The binder covers an exposed strand of the bacterial molybdopterin synthase sulfur carrier subunit, the loop that follows it and the end of a nearby helix, a surface that mixes aliphatic side chains with arginines and acids. The binder is a nanobody of 120 residues, numbered sequentially along the chain rather than by an antibody scheme. Nothing here has been measured: all structures and outcomes are computed predictions.

Target sequence: MIAVRFFASLRDAVGTAGLDLGSSRMPADLDGLLCVLRERLDGEAYAAITGASVRIAVNQTLVEGNAALTAGDEVAFLPPVSGG

Starting nanobody: QVQLQESGGGLVQAGGSLRLSCAASGSISSTDIMGWYRQAPGKQRELLASIDDKDFEIYADSVKDRFTISRDNAKNTVYLQINSLKPEDTAVYYCNSRDPRSRDDEDNYWGQGTQVTVSS

Folding the sequences together gives this model.
Amino acid sequence: MIAVRFFASLRDAVGTAGLDLGSSRMPADLDGLLCVLRERLDGEAYAAITGASVRIAVNQTLVEGNAALTAGDEVAFLPPVSGG
Amino acid sequence: QVQLQESGGGLVQAGGSLRLSCAASGSISSTDIMGWYRQAPGKQRELLASIDDKDFEIYADSVKDRFTISRDNAKNTVYLQINSLKPEDTAVYYCNSRDPRSRDDEDNYWGQGTQVTVSS
Repeated sequence: MIAVRFFASLRDAVGTAGLDLGSSRMPADLDGLLCVLRERLDGEAYAAITGASVRIAVNQTLVEGNAALTAGDEVAFLPPVSGG
Repeated sequence: QVQLQESGGGLVQAGGSLRLSCAASGSISSTDIMGWYRQAPGKQRELLASIDDKDFEIYADSVKDRFTISRDNAKNTVYLQINSLKPEDTAVYYCNSRDPRSRDDEDNYWGQGTQVTVSS
């Protein structure tokens, strides 16, 4: 199982604070996870979580690029911290 | 074009369970992704669960331990088992279908909804 969490304004854009992906065909990496989310979320929700300023953390550690995922991982989508 | 018919809602005591059904008819190629949503009065519609044509399930974190989505492809029907119901689960529950190959979300179909009311 992979846990996906959406923070702050991304919660409203997606319509939930988080999604849990079943274990039968969990994605192997972030690119695979985004493919699943692209299929399951509407276009506005997907556009929001893939915005250029959105950061991704795996197990509370910010990542860059296509990080590998394993069962039990938590992936967080973090909107930009505004306010300067 | 797809037509979706929900059933199985009703009035139930807190702690109770219901099994919701959604029968799809018409162009079944648009039912590769099936999902359940709910909307309470004055609130946004929220995604609860989704399942694809290969039984890959996703759940909203808030309901993952109480709700289970499944599908029967032979009957072209998707189910939502909703357990340990609370008054806060009172809402209209909607079935949704979509074709992941459509890039425009124009093949996004909704049923008319089934009311679930949970008494305290």

Every edit is made in the nanobody, and each design is compared with the reference, the best sequence up to that point.

The first design has phenylalanine in place of Tyr59, a CDR2 residue whose backbone hydrogen-bonds to that of target Asp20. Predicted binding is essentially unchanged, and the edit is not kept. The bond persists, as expected for a contact that does not use the hydroxyl.

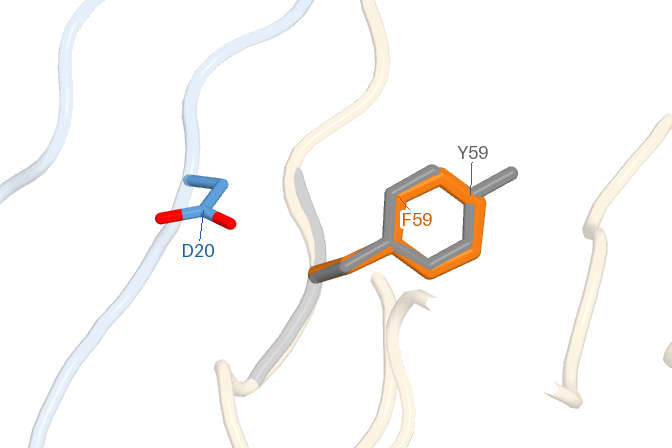
Phenylalanine in place of Tyr59 beside target Asp20, with the old side chain gray, the new one orange and target residues blue. In every panel, a dashed line is a polar contact in that particular model; the text goes by what most predictions agree on, which may be fewer bonds.

In CDR3, glutamine replaces Arg103, which lies near the like charge of target Arg38. The edit is predicted to be tolerated but is not adopted. Gln103 only grazes Arg38, and removing the apparent repulsion brings no evident gain.

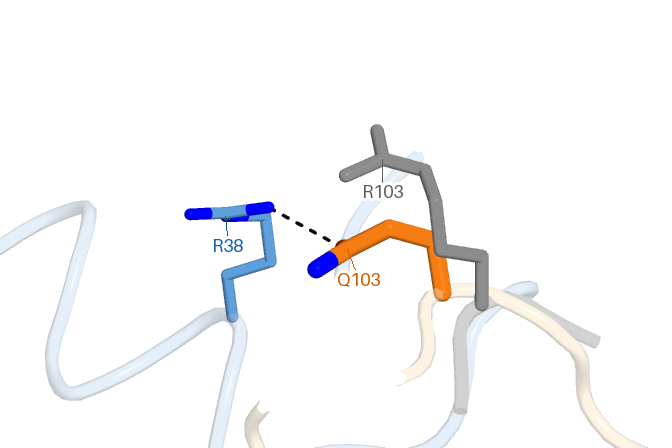
Glutamine in place of Arg103, with target Arg38.

Next comes glutamate in place of Phe56. This CDR2 ring rests against target Leu21, Gly22, Arg25 and Val36, and its backbone hydrogen-bonds to target Arg40. The design is a far poorer predicted binder, and the model cannot place it with confidence. A carboxylate probably cannot replace the ring's broad nonpolar contact, even with arginines nearby.

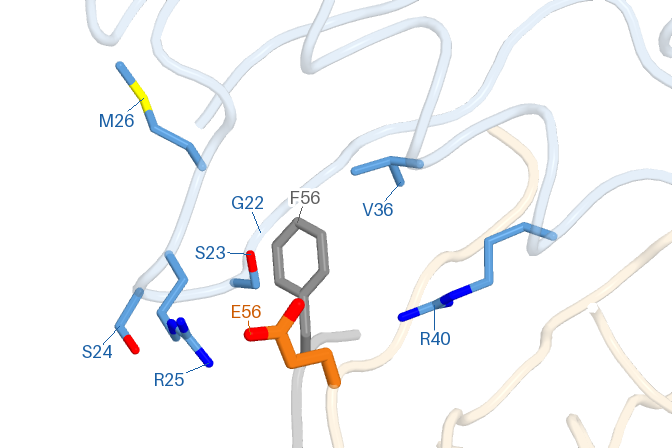
Glutamate in place of Phe56, with target Gly22 to Met26, Val36 and Arg40.

Valines then stand in place of both Asp52, which forms salt bridges with target Arg25 and Arg40, and Ile58, which touches target Leu19, Leu21 and Arg40. Predicted binding is reduced. The nanobody docks differently, with Val52 against target Phe7 and Leu78, and Val58 against target Leu62 and Leu78. Losing the salt bridges may release the original pose, though the edits are not separated here.

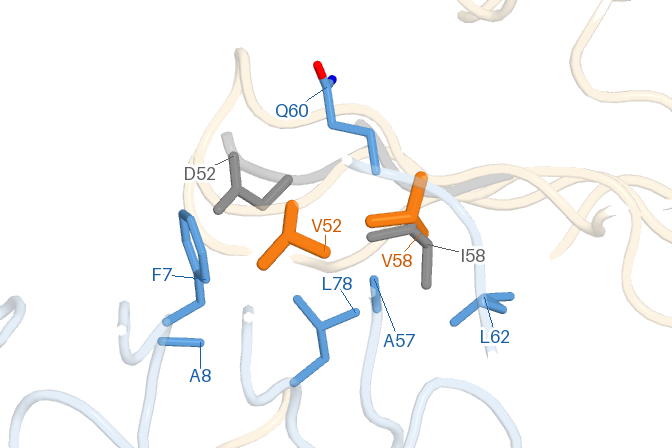
Valines in place of Asp52 and Ile58 in superimposed models, with target Phe7, Ala8, Ala57, Gln60, Leu62 and Leu78.

Another design pairs valine in place of Ile58 with valine in place of Tyr59, the backbone partner of target Asp20. It is favored by the calculation and becomes the reference. Val58 retains the contacts with target Leu19, Leu21 and Arg40, and Val59 keeps the backbone bond. The contacts do not explain the gain, and neither edit can be credited alone, although valine's preference for extended backbones may suit this pairing of strands.

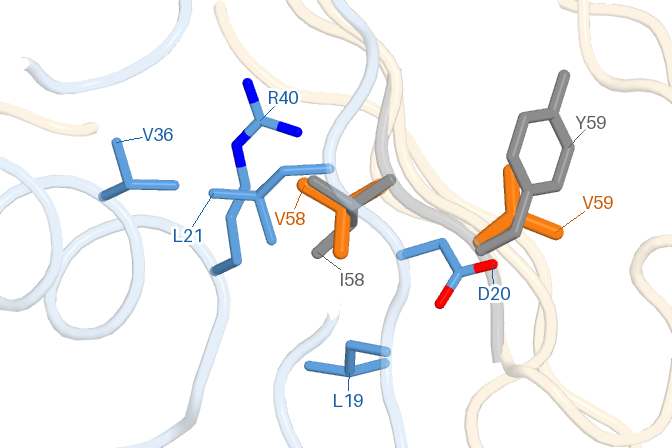
Valines in place of Ile58 and Tyr59, with target Leu19, Asp20, Leu21, Val36 and Arg40.

Glutamate in place of Asp52, the partner of target Arg25 and Arg40, is combined with lysine in place of Arg103, which now leans on target Arg38. By the model, this design is much less likely to bind. Glu52 keeps both salt bridges but comes close to target Glu39, while Lys103 scarcely reaches Arg38. The longer acid may fit poorly, but either edit could be responsible.

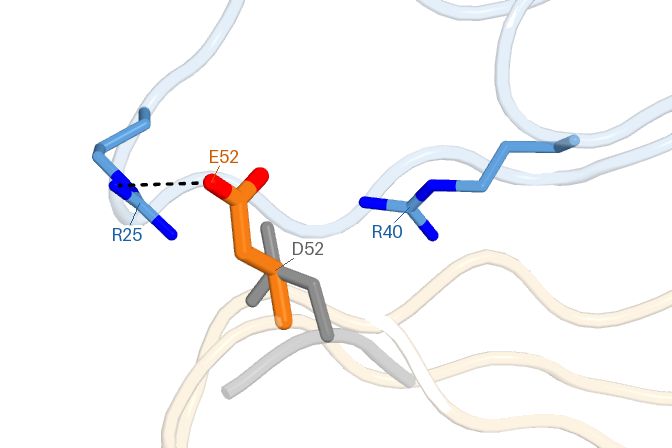
Glutamate in place of Asp52, with target Arg25 and Arg40.

Ser50, in CDR2, hydrogen-bonds to target Arg40, and the next design has glutamate in its place. This is predicted to be severely damaging. No reliable docking emerges, perhaps because there is room beside Arg40 for a small hydroxyl but not for a larger acid next to the nanobody's Asp52.

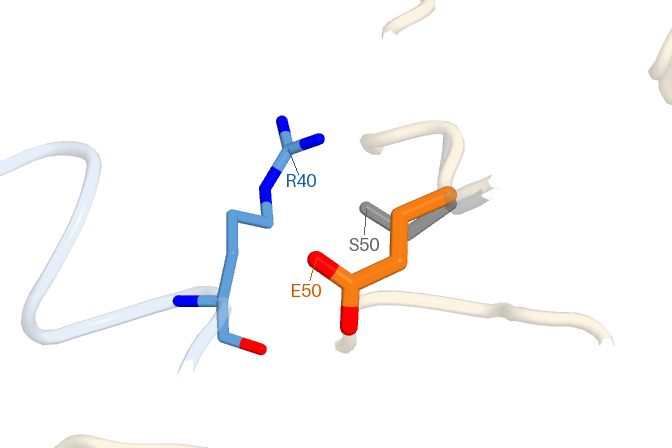
Glutamate in place of Ser50 in superimposed models, with target Arg40.

Asparagine in place of Asp52 keeps the shape of the side chain that bridges target Arg25 and Arg40 but removes its charge. Predicted binding is sharply reduced, and the binding mode becomes uncertain. This single edit suggests that the charge is needed, though the glutamate design hints that charge alone may not suffice.

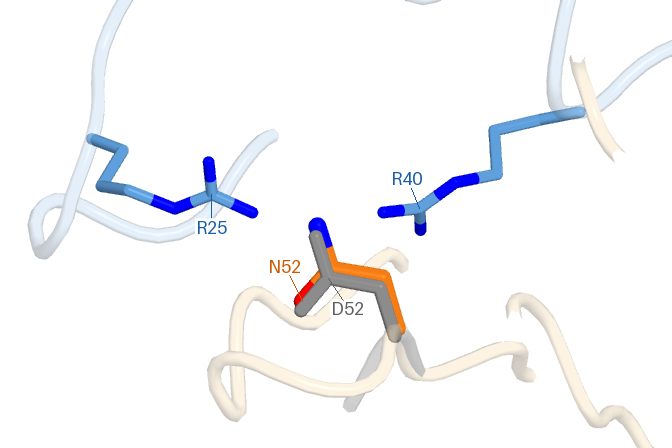
Asparagine in place of Asp52 in superimposed models, with target Arg25 and Arg40.

Aspartate in place of Lys54, a CDR2 residue brushing target Arg25, accompanies leucine in place of Val58, which contacts target Leu19, Leu21 and Arg40. The calculation disfavors the pair. Asp54 gains no salt bridge and only skims target Ser24, while Leu58 trades Leu19 for target Val36. That shift may loosen the fit along the strand, though Asp54 could also contribute.

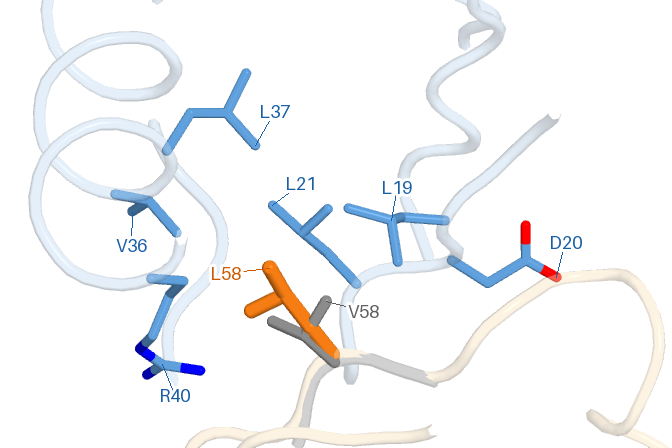
Leucine in place of Val58, with target Leu19, Asp20, Leu21, Val36, Leu37 and Arg40.

In CDR1, valine takes the place of Ile33, which lies against target Glu39 and Arg40. Predicted binding is about the same, so isoleucine stays. Val33 touches only Arg40, suggesting that the Glu39 contact is dispensable.

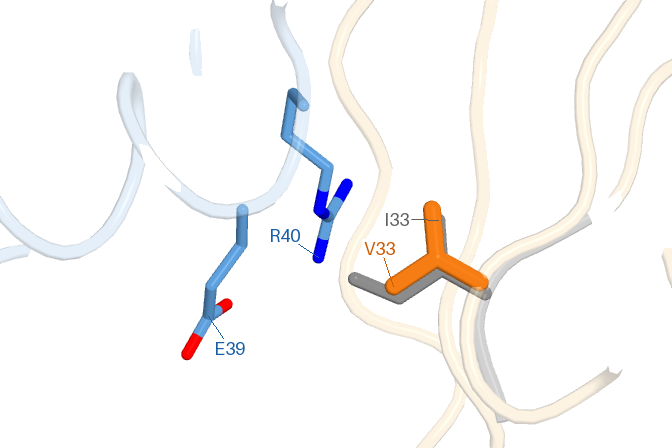
Valine in place of Ile33, with target Glu39 and Arg40.

Tyrosine in place of Phe56 adds a hydroxyl to the ring lying on target Leu21, Gly22, Arg25 and Val36. Predicted binding is improved, and this design becomes the reference. Tyr56 hydrogen-bonds to the backbone of Gly22 and touches target Met26 instead of Leu21, keeping its other contacts. The gain probably comes from anchoring the target loop with a polar group while preserving the aromatic surface.

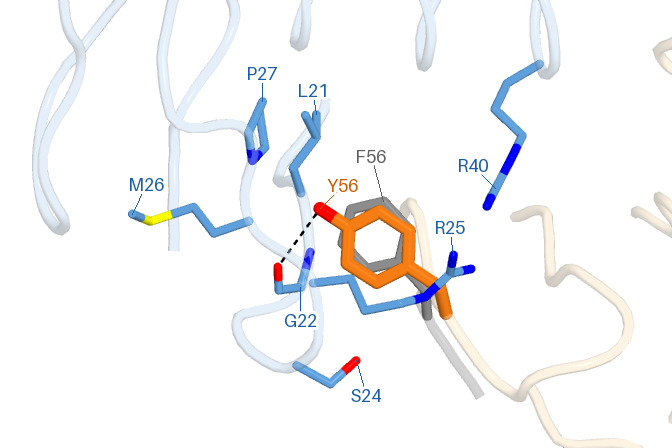
Tyrosine in place of Phe56, with target Leu21, Gly22, Ser24 to Pro27 and Arg40.

Methionine in place of Ile33, now touching only target Arg40, comes with alanine in place of Asp104, a CDR3 residue with no stable target contact. The result is a much poorer predicted binder. Met33 reaches target Glu39 as well as Arg40, and Ala104 makes no lasting contact, so the contacts neither explain the loss nor assign it to one edit.

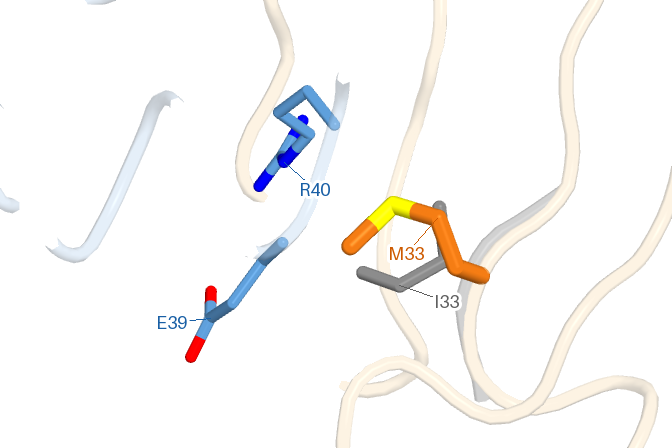
Methionine in place of Ile33, with target Glu39 and Arg40.

In CDR2, tyrosine replaces Asp55, which grazes target Ser24, and isoleucine replaces Val59, which pairs with target Asp20. The calculation is indifferent to the pair, and the reference stands. Tyr55 finds no consistent partner, and Ile59 preserves the backbone bond, so neither side chain appears to add to the interface.

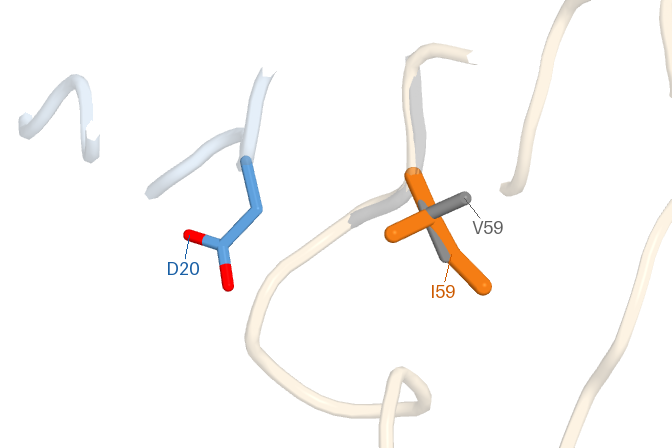
Isoleucine in place of Val59, with target Asp20.

Leucine in place of Arg103 puts a nonpolar group where the arginine approaches target Arg38. The model finds binding far less likely and settles on no dependable pose. Since glutamine was tolerated, lost charge is an unlikely cause; this position may instead need a polar side chain.

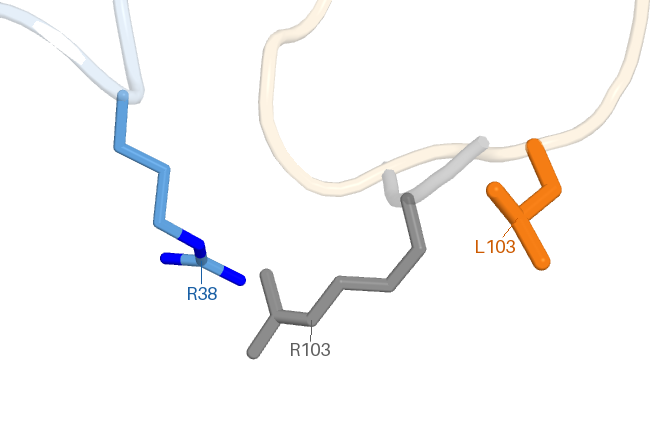
Leucine in place of Arg103 in superimposed models, with target Arg38.

Arginine is then tried in place of Ile33, the nonpolar neighbor of target Arg40. The edit is strongly disfavored by the calculation, which yields no trustworthy complex. A long cation probably crowds and repels Arg40.

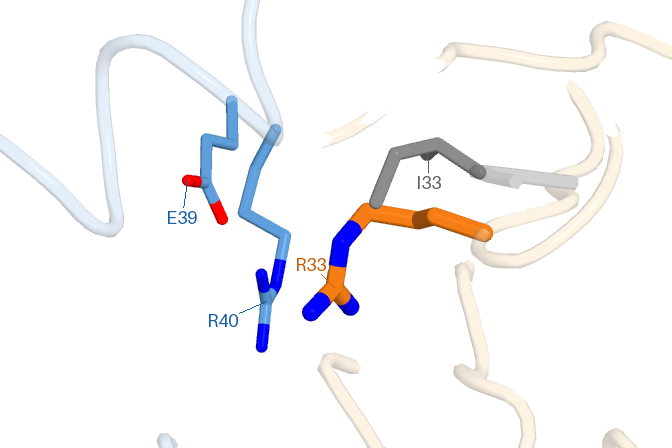
Arginine in place of Ile33, with target Glu39 and Arg40.

Tyrosine in place of Ile33, beside target Arg40, is joined by glycine in place of Arg103, near target Arg38. Predicted binding is greatly reduced. The nanobody shifts to another pose, with Tyr33 on target Phe7 and Ala8, and Gly103 in slight contact with target Ser9 and Asp12. Extra bulk at position 33, a more flexible CDR3, or both could be the cause.

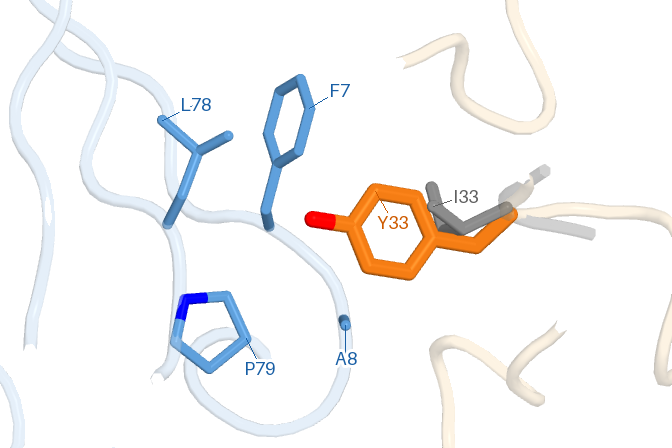
Tyrosine in place of Ile33 in superimposed models, with target Phe7, Ala8, Leu78 and Pro79.

Lysine in place of Arg103, the neighbor of target Arg38, is now tested alone. It is predicted to be tolerated and is not carried forward. Lys103 has no persistent target contact, consistent with a position that needs polarity more than a partner. This points to Glu52 as the likelier cause of the earlier paired loss, although the reference has since changed.

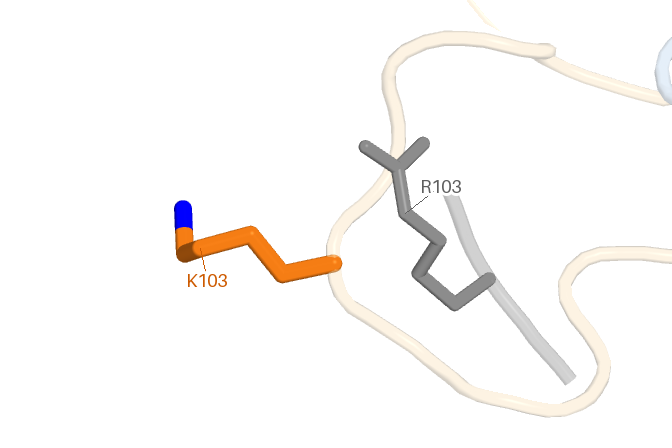
Lysine in place of Arg103 in superimposed models, with no target residue near enough to draw.

Phenylalanine in place of Tyr56, which hydrogen-bonds to target Gly22, is combined with leucine in place of Val58, which sits on target Leu19, Leu21 and Arg40. This is a poorer predicted binder. The hydrogen bond disappears, and Leu58 again exchanges Leu19 for target Val36. Undoing the favorable tyrosine edit could account for the decline, so leucine's share is uncertain.

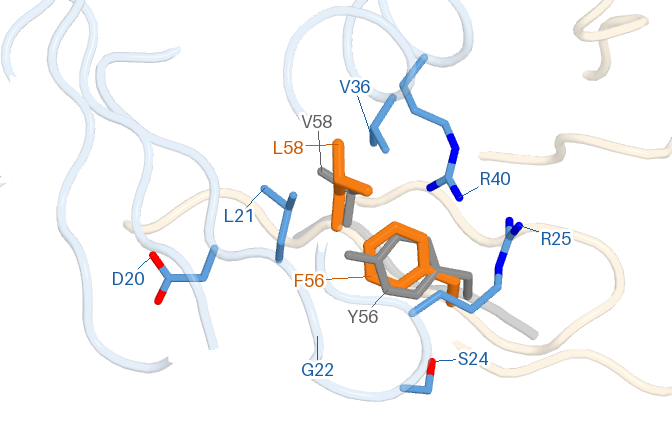
Phenylalanine in place of Tyr56 and leucine in place of Val58, with target Asp20, Leu21, Gly22, Ser24, Arg25, Val36 and Arg40.

Glutamine in place of Asp104 alters a residue that has no regular target partner. Predicted binding is effectively unchanged, and the reference is retained. Gln104 also stays clear of the target, so this charge seems unnecessary.

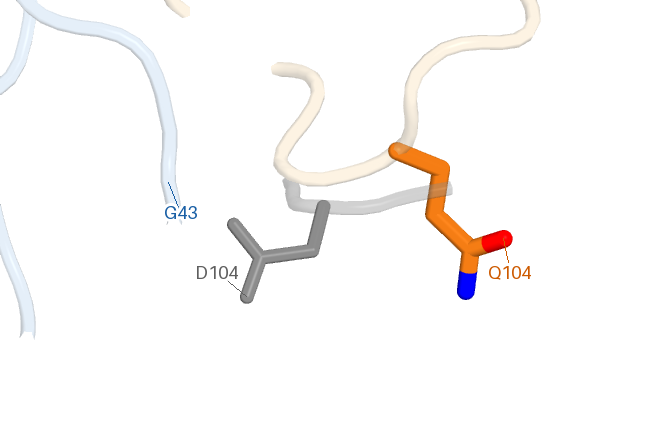
Glutamine in place of Asp104, with target Gly43.

The best design overall carries Tyr56, Val58 and Val59. It is a far better predicted binder than the starting nanobody, and its interface is modelled with confidence.

Final nanobody: QVQLQESGGGLVQAGGSLRLSCAASGSISSTDIMGWYRQAPGKQRELLASIDDKDYEVVADSVKDRFTISRDNAKNTVYLQINSLKPEDTAVYYCNSRDPRSRDDEDNYWGQGTQVTVSS

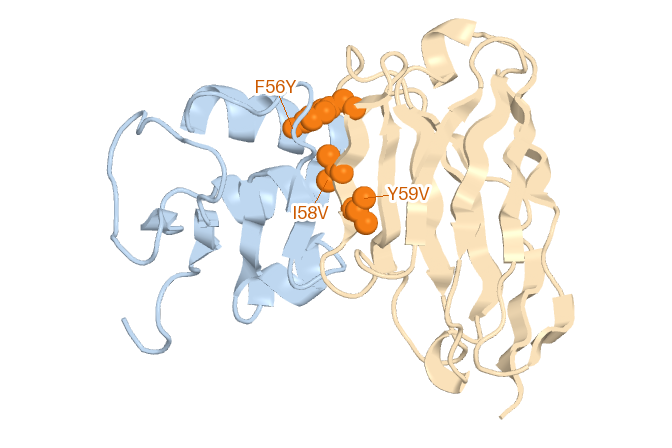
The final complex, with the target pale blue, the nanobody pale orange and the side chains that differ from the start as orange spheres.

The predictions favor a binder that surrounds target Arg40, with a short acid at position 52 that also bridges target Arg25, a small hydroxyl at 50 and a compact branched side chain at 33. They favor an aromatic ring at 56, preferably tyrosine for its bond to target Gly22. Along the target strand they prefer valines at 58 and 59, as a pair, with 58 covering target Leu19 and Leu21 and 59 working through its backbone. The nanobody's framework residues Asp61 and Lys64 add salt bridges to target Arg5 and Asp20, but were never varied. Position 103 accepts arginine, lysine or glutamine.

The calculation argues against neutralizing Asp52 and against glutamate at 50 or 56, arginine at 33 and leucine at 103. Glutamate at 52, leucine at 58 and methionine or tyrosine at 33 are also suspect, though each appears only alongside another edit.